The target was a DUF4365 domain-containing protein from Betaproteobacteria. Its binding site combined a hydrophobic loop and nearby aromatic side chains with a rim rich in lysine and arginine.

Target sequence: MSALSKSQSHGRIGEAAVYAKCWMHGIPAYSTGGLRANFAGSDIIVETVELRTKLWVQVKTGAPILKGYVYLTQCAGDNDLAIDKFTADFIVFVNIDVRIAKTHTHDGSLDFRNLSFYVVPGIAANRIYRTALEGWAAKPKRDGGRRKLSNMAVHVASERMEEYRDAWALLKSVSGAGR

The starting design, a 94-residue minibinder: EDFNEDAFEVLRDFYRFAKRNGVKEALNSPEWQRRLRRFARRHGLTKEQLADAVLGILVFVEFYGDGDDDDFDDDFVEFFLDLFIEKYMDDDDD

Here is the predicted structure of the unmutated complex.
């Protein structure tokens, strides 16, 4: 078993967990990977409570490298400073808490208590991501050179994300930002 | 002597060991357990702080480390160290 297989499994776990959470809250959800190839950039389609509007939802899954931080996504490079990173109506950031002991399941598998969910409107997600990335890019390297941004696992302090923690209700409302 | 420089070297070497040998062997390496405990003692790190540093590097290996790009690895270790310092050594960024 390679680390790449575990990484792919964690992404699928995050998507499956968001699907389950949506249905648990009465929010119909559909996988874009099983529907159409032209649903680029979106992992899940969610119908609003009104059932007249579809929302495009991306899911980003990872583990925070330090307690008190929320992992967002990996930076693709300098272009992420210039354009919006996320194109979906909402992004759900799924954080796997590897610091929680495996005592929550008998077989040591992950369960929902190992996962934290942050439901974020796309406009807010792009603002939070860009602010974090700009802050990192502005810090000098140890040798005074410019920082490389490619593949950086962008994190923000958990306080910045608290209002979005388990904010599934945002997917039920009709809003201009969510549409 | 200087925390930033020493921590960078220790954590970079630990990352490289864990990447080459796997997370399980890195956690169970008696040599690395001794080296990491000495590192913590040199700088007055608590057991919790050392655990955070160790776990952060292992998360890097497990979730974000790939390829054979030493420059990326060094940049990521520097990134992690910046977060660690911000959390435990610099309250002004709140």
């Amino acid at each position: 078993m390679s680390a790449l297989s575990k990484s792919q499994s964690h992404g699928r776990i995050g998507e499956a967990a968001v699907y389950a959470k949506c249905w648990m809250h009465g929010i119909p959800a559909y996988s874009t990977g099983g529907l159409r190839a032209n649903f680029a950039g979106s992992d899940i389609i969610v119908e609003t409570v009104e059932l007249r509007t579809k929302l495009w939802v991306q899911v980003k899954t990872g583990a925070p490298i330090l307690k008190g931080y929320v992992y967002l996504t990996q930076c693709a490079g300098d272009n992420d400073l210039a354009i919006d990173k996320f194109t979906a109506d909402f992004i759900v950031f799924v954080n796997i808490d590897v610091r929680i002991a495996k005592t929550h399941t008998h077989d040591g598998s992950l369960d929902f208590r190992n996962l934290s969910f942050y439901v974020v409107p796309g406009i807010a997600a792009n603002r939070i991501y860009r602010t974090a990335l700009e802050g990192w890019a502005a810090k000098p390297k140890r040798d005074g050179g410019r920082r490389k941004l490619s593949n950086m696992a962008v994190h923000v302090a958990s306080e910045r994300m608290e209002e979005y923690r388990d904010a599934w209700a945002l997917l039920k409302s009709v809003s201009g930002a969510g549409r | 002597e200087d925390f930033n420089e020493d921590a960078f070297e220790v954590l970079r070497d630990f990352y490289r060991f864990a990447k080459r040998n796997g997370v399980k062997e890195a956690l169970n390496s008696p040599e690395w357990q001794r080296r990491l405990r000495r590192f913590a003692r040199r700088h007055g790190l608590t057991k919790e702080q050392l655990a955070d540093a160790v776990l952060g590097i292992l998360v890097f290996v497990e979730f974000y480390g790939d390829g054979d790009d030493d420059d990326f690895d060094d940049d990521f270790v520097e990134f992690f160290l910046d977060l660690f310092i911000e959390k435990y050594m610099d309250d002004d960024d709140d």

The binder's fourth and fifth helices covered target I65 and L66, while its acidic side chains paired with target K6, R99, K141, R142 and R147. All structures and binding changes described here were computed predictions, not experimental observations. Each mutant was built on and compared with the parent, meaning the best design up to that point.

## Mutant 1: Y64E+F79W

Swapping in Y64E+F79W gave a predicted loss, so the starting design remained the parent. Binder Y64 had hydrogen-bonded to the backbone of target A63 and rested against I65, Y71, Q74 and A153. Glutamate offered only a hydrogen bond to target Y71. The larger W79 kept its predecessor's contacts and also reached target A153 and H155, which suggested that removing the ring at 64 was the costlier change.

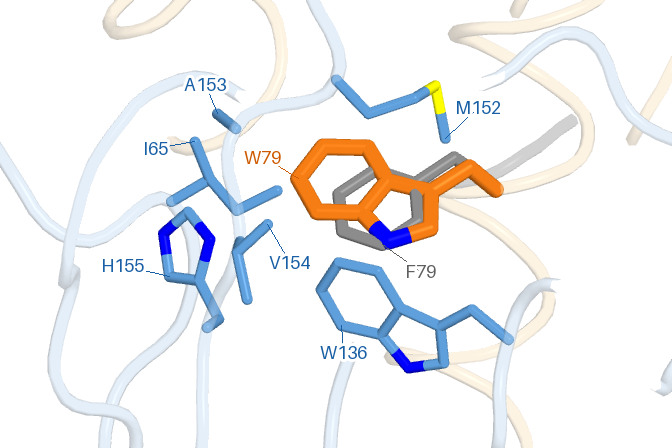
F79W, with the old side chain in gray, the new one in orange, and target residues including I65, W136 and H155 in blue. Only one of the repeated predictions is pictured each time, with dashes for its possible hydrogen bonds; some don't hold up in repeat predictions, and the text doesn't count them.

## Mutant 2: D82K+F84L+E86H

D82K+F84L+E86H also came out as a predicted loss. Binder D82 had leaned on target W136 and formed a salt bridge with R147, whereas lysine only grazed target K139 and R147, perhaps repelled by their like charge. H86 gave up a hydrogen bond to target Y69. Binder position 84 made little contact with target L66 before or after.

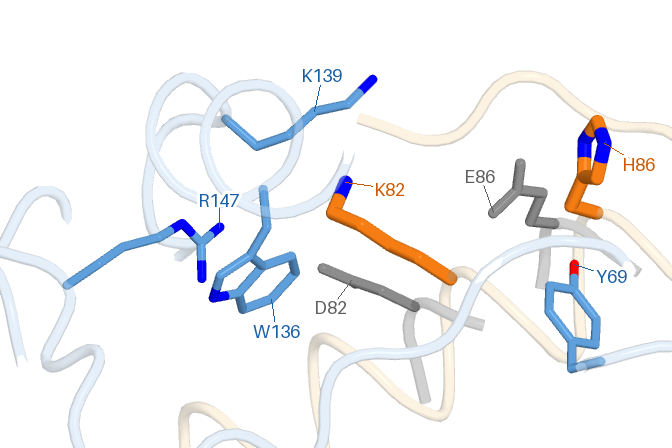
D82K and E86H beside target Y69, W136, K139 and R147.

## Mutant 3: V59I+E62R

With V59I+E62R, predicted binding was essentially unchanged, and the parent stayed. Isoleucine's extra carbon added target V98 to the existing contacts with A63 and I65. R62 could not keep the salt bridge to target K6, but it still lay against that lysine and hydrogen-bonded to it through the binder's backbone. Either both swaps mattered little or their effects cancelled.

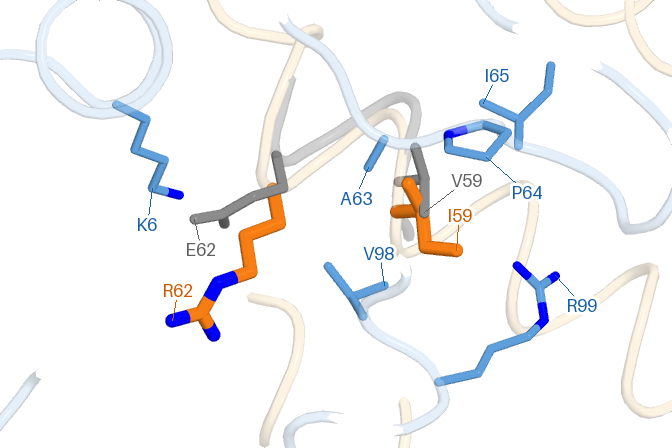
V59I and E62R with target K6, A63, I65 and V98.

## Mutant 4: Y64M+E78Q

A predicted loss followed Y64M+E78Q. Methionine, though hydrophobic, lacks tyrosine's flat ring and hydroxyl, and it touched only target A153. Q78 stayed against target R142 but lost glutamate's hydrogen bond to that residue's backbone, along with the contact to K141 and the salt bridge to R147. Both swaps thinned the interface, so neither could be blamed alone.

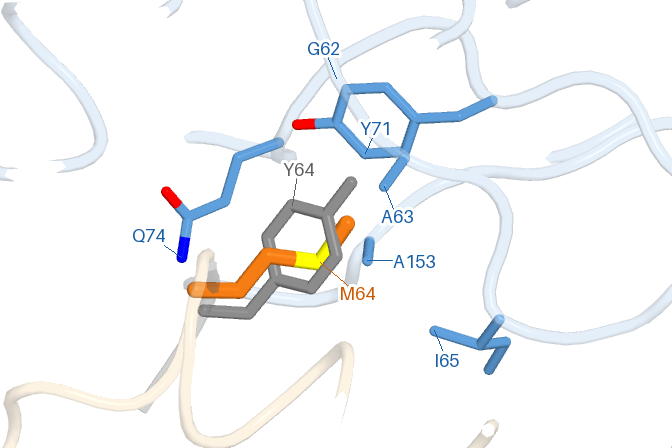
Y64M among target A63, I65, Y71, Q74 and A153.

## Mutant 5: D52N+L55F+F63I

The triple swap D52N+L55F+F63I produced a predicted loss. The ring of binder F63 had touched target H10, G62, A63, I96 and V98, and the shorter, branched isoleucine reached only H10. N52 turned a salt bridge with target R99 into a hydrogen bond, while F55 met the same residues as leucine had. Poorer filling at 63 and the missing charge at 52 were both plausible causes.

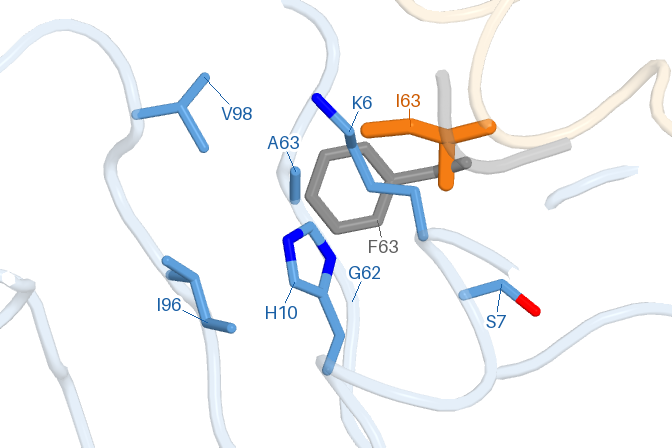
F63I near target H10, G62, A63, I96 and V98.

## Mutant 6: V59I+F79Y

V59I+F79Y brought a predicted gain and became the new parent. Tyrosine preserved the ring's contacts with target I65, W136 and M152, and added a hydrogen bond to the backbone of H155. I59 sat against target I65 and V98, giving up A63. Elsewhere, binder D75 gained a salt bridge to target R147.

Adding a hydrogen bond without sacrificing packing was an appealing explanation, especially as V59I had already appeared in a neutral mutant. Still, F79Y was never tested alone.

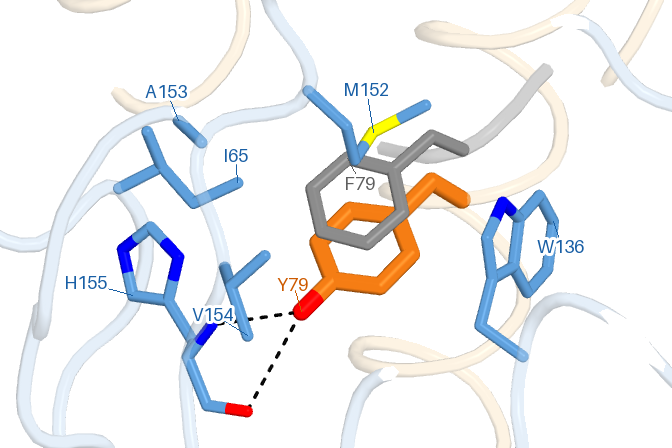
F79Y alongside target I65, W136, M152 and H155.

## Mutant 7: F72M+E78F

On the new parent, F72M+E78F led to a predicted loss and was dropped. Phenylalanine at 78 could make neither the salt bridge to target R147 nor the hydrogen bond to the backbone of R142, and it merely brushed W136 and R147. Binder N4 also lost its hydrogen bonding to target R142. M72 kept target N151 but traded M152 for K148 and S150. The broken polar network seemed the likelier cause.

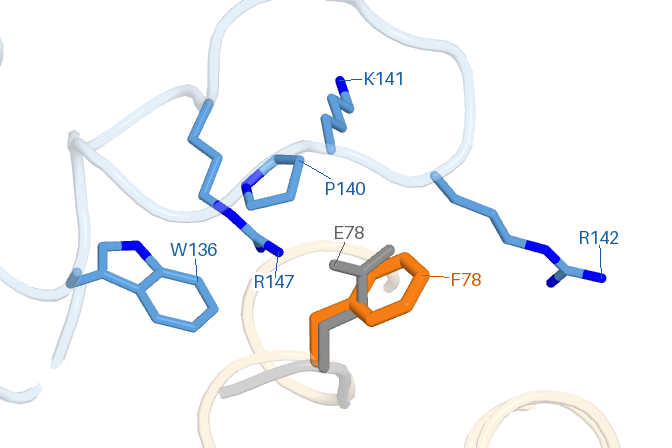
E78F next to target W136, K141, R142 and R147.

## Mutant 8: L55I+E78R+K87E

L55I+E78R+K87E registered a predicted loss as well. Arginine at 78 put a positive charge beside target R142 and R147 and kept none of glutamate's bonds. Binder N4 and F8 lost their interactions with target R142 too. E87 still touched target L66 but no longer hydrogen-bonded to the backbone of K67. Since I55 stayed against target R99, the two charge reversals were the main suspects.

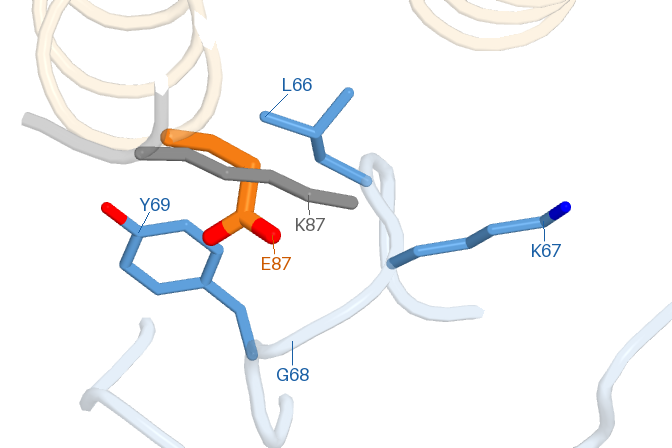
K87E with target L66, K67, G68 and Y69.

## Mutant 9: A51S+E62P+F63I

For A51S+E62P+F63I, the predicted loss was large. None of the new residues held a lasting contact with the target. That meant little change at 51, but it removed the salt bridge from binder E62 to target K6 and the packing of binder F63 against target K6, H10, A63 and V98. Proline lacks the backbone NH that a helix relies on and may have distorted helix 4. Consistent with that, binder Y64 switched its hydrogen bond from the backbone of target A63 to that of N151.

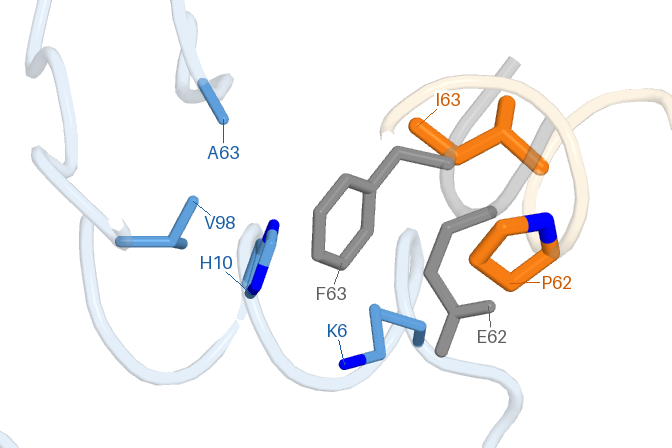
F63I and E62P near target K6, H10, A63 and V98.

## Mutant 10: F80D+D82S

The pair F80D+D82S caused another large predicted loss. Binder F80 had covered target I65 and L66, and aspartate touched only I65. Placing a charge against such a greasy surface probably cost it water without supplying a partner. S82 remained on target W136 but lost the salt bridge that D82 made with target K139 in this parent.

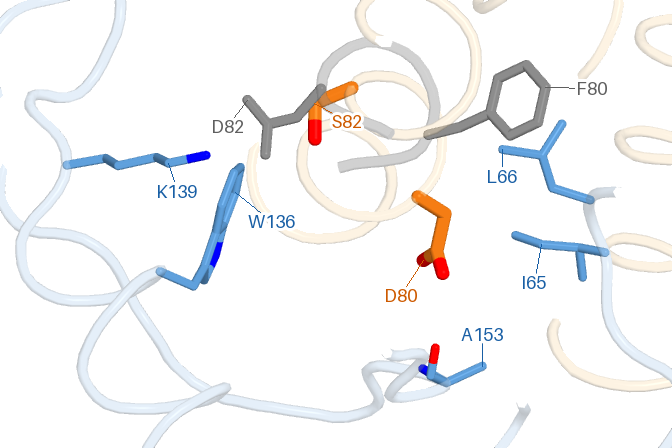
F80D and D82S beside target I65, L66, W136 and K139.

## Mutant 11: K24E+L55N+E86K

K24E+L55N+E86K delivered a predicted gain, and all three swaps were carried forward. Binder L55 had simply rested on target R99. Asparagine kept that contact and hydrogen-bonded to the backbone of target V98 and I100, which a hydrocarbon side chain cannot do. The interface also spread, with binder L27 meeting target A101 and binder L58 and I59 meeting target I100.

Binder positions 24 and 86 had little or no target contact before or after. That pointed toward N55, although no mutant isolated it.

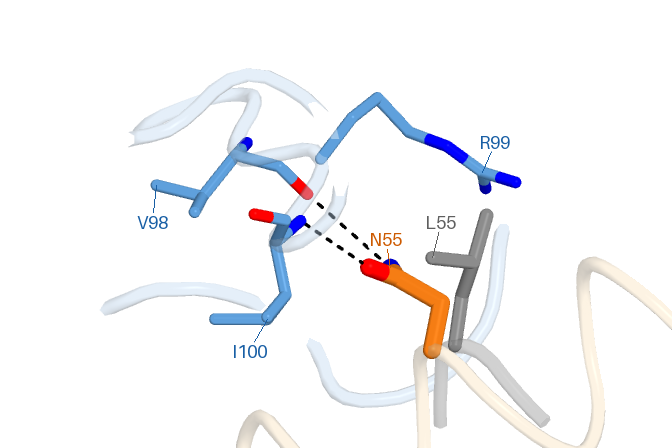
L55N with target V98, R99 and I100.

## Mutant 12: E5D+L27A+S29D

E5D+L27A+S29D left predicted binding about level and was not kept. D5 formed a salt bridge with target R142, which E5 had only skimmed in the parent. Meanwhile, trimming binder L27 to alanine removed most of its packing on target I100 and A101. Position 29, in a binder loop, stayed off the interface. The new charge pair may have offset the lost packing.

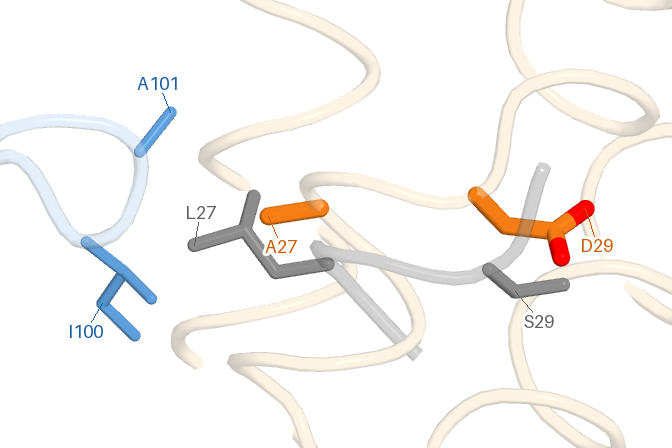
L27A and S29D shown with target I100 and A101.

## Mutant 13: F8W+D52A+E78K

F8W+D52A+E78K resulted in a large predicted loss. Binder F8 had lain against target R142, but the bulkier tryptophan found no stable contact. A52 erased the salt bridge to target R99. K78 lost the bonds to target R142 and R147 and hardly reached W136. Disrupting separate parts of the basic rim at once could explain the size of the drop.

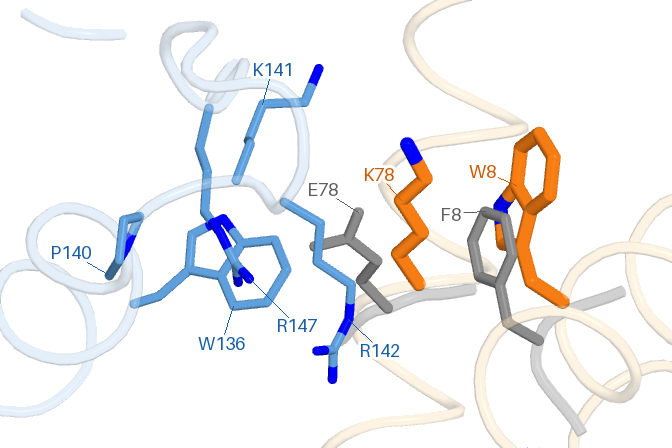
E78K and F8W near target W136, K141, R142 and R147.

## Mutant 14: L27A+D71E

The prediction hardly moved for L27A+D71E, so the parent was retained. A27 kept contact with target A101 but not I100. E71 just reached target K148, where aspartate had made no persistent contact. A second neutral mutant containing L27A suggested that this leucine contributed little.

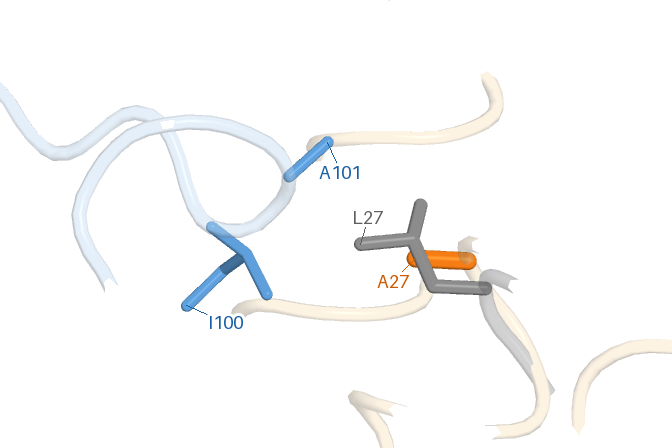
L27A beside target I100 and A101.

## Mutant 15: E5D+Y15I

E5D+Y15I yielded a predicted gain and became the parent. D5 again formed a salt bridge with target R142, and binder E78 picked up contact with target W136. Neither tyrosine nor isoleucine at binder position 15 engaged the target. Because the same salt bridge had appeared in the neutral mutant 12, the contacts did not fully explain the gain, and an indirect effect of Y15I remained possible.

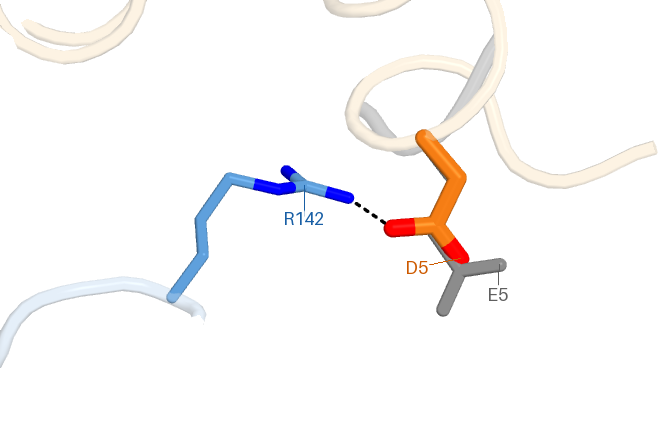
E5D next to target R142.

## The resulting design

Mutant 15 was the best design overall. It carried E5D+Y15I+K24E+L55N+V59I+F79Y+E86K and showed a large predicted gain over the start, with a confidently modelled interface.

Final sequence: EDFNDDAFEVLRDFIRFAKRNGVEEALNSPEWQRRLRRFARRHGLTKEQLADAVNGILIFVEFYGDGDDDDFDDDFVEYFLDLFIKKYMDDDDD

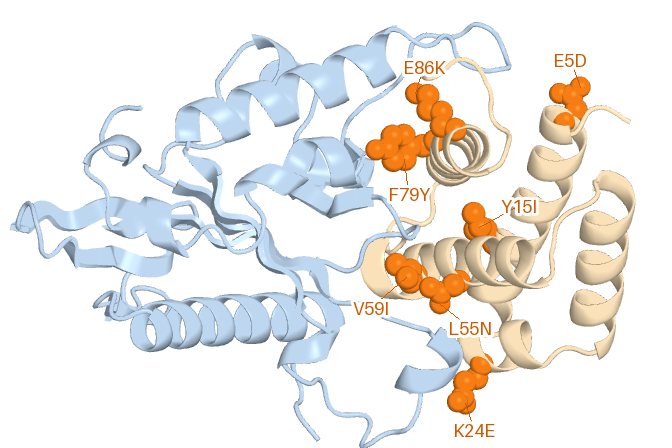
The whole final complex, with the target in pale blue, the binder in pale orange, and side chains that differ from the start as orange spheres.

## What this target wants from a binder

The predictions favored an aromatic core, with binder Y64, F76, Y79 and F80 around target I65, supported by binder L83, and with binder F63 against target K6 and H10. They also favored side chains that hydrogen-bonded to the target's backbone: tyrosine at 64 for A63, tyrosine at 79 for H155, asparagine at 55 for V98 and I100, and lysine at 87 for K67.

Around that core, the preferred designs met the basic rim with acids. Binder D5 paired with target R142, D52 with target R99, D75 with target K141 and R147, E78 with target R147, and D82 with target K139. Every mutant that replaced E78 was a predicted loss, whereas binder position 62 tolerated arginine and position 27 tolerated alanine.

Since swaps always came in groups, the lessons for single positions remained inferences. Within that limit, the predictions argued against removing the binder's rings at 63, 64 or 80, neutralizing or reversing its acids at 52, 78 or 82, putting proline into helix 4, and pressing a charge against target I65.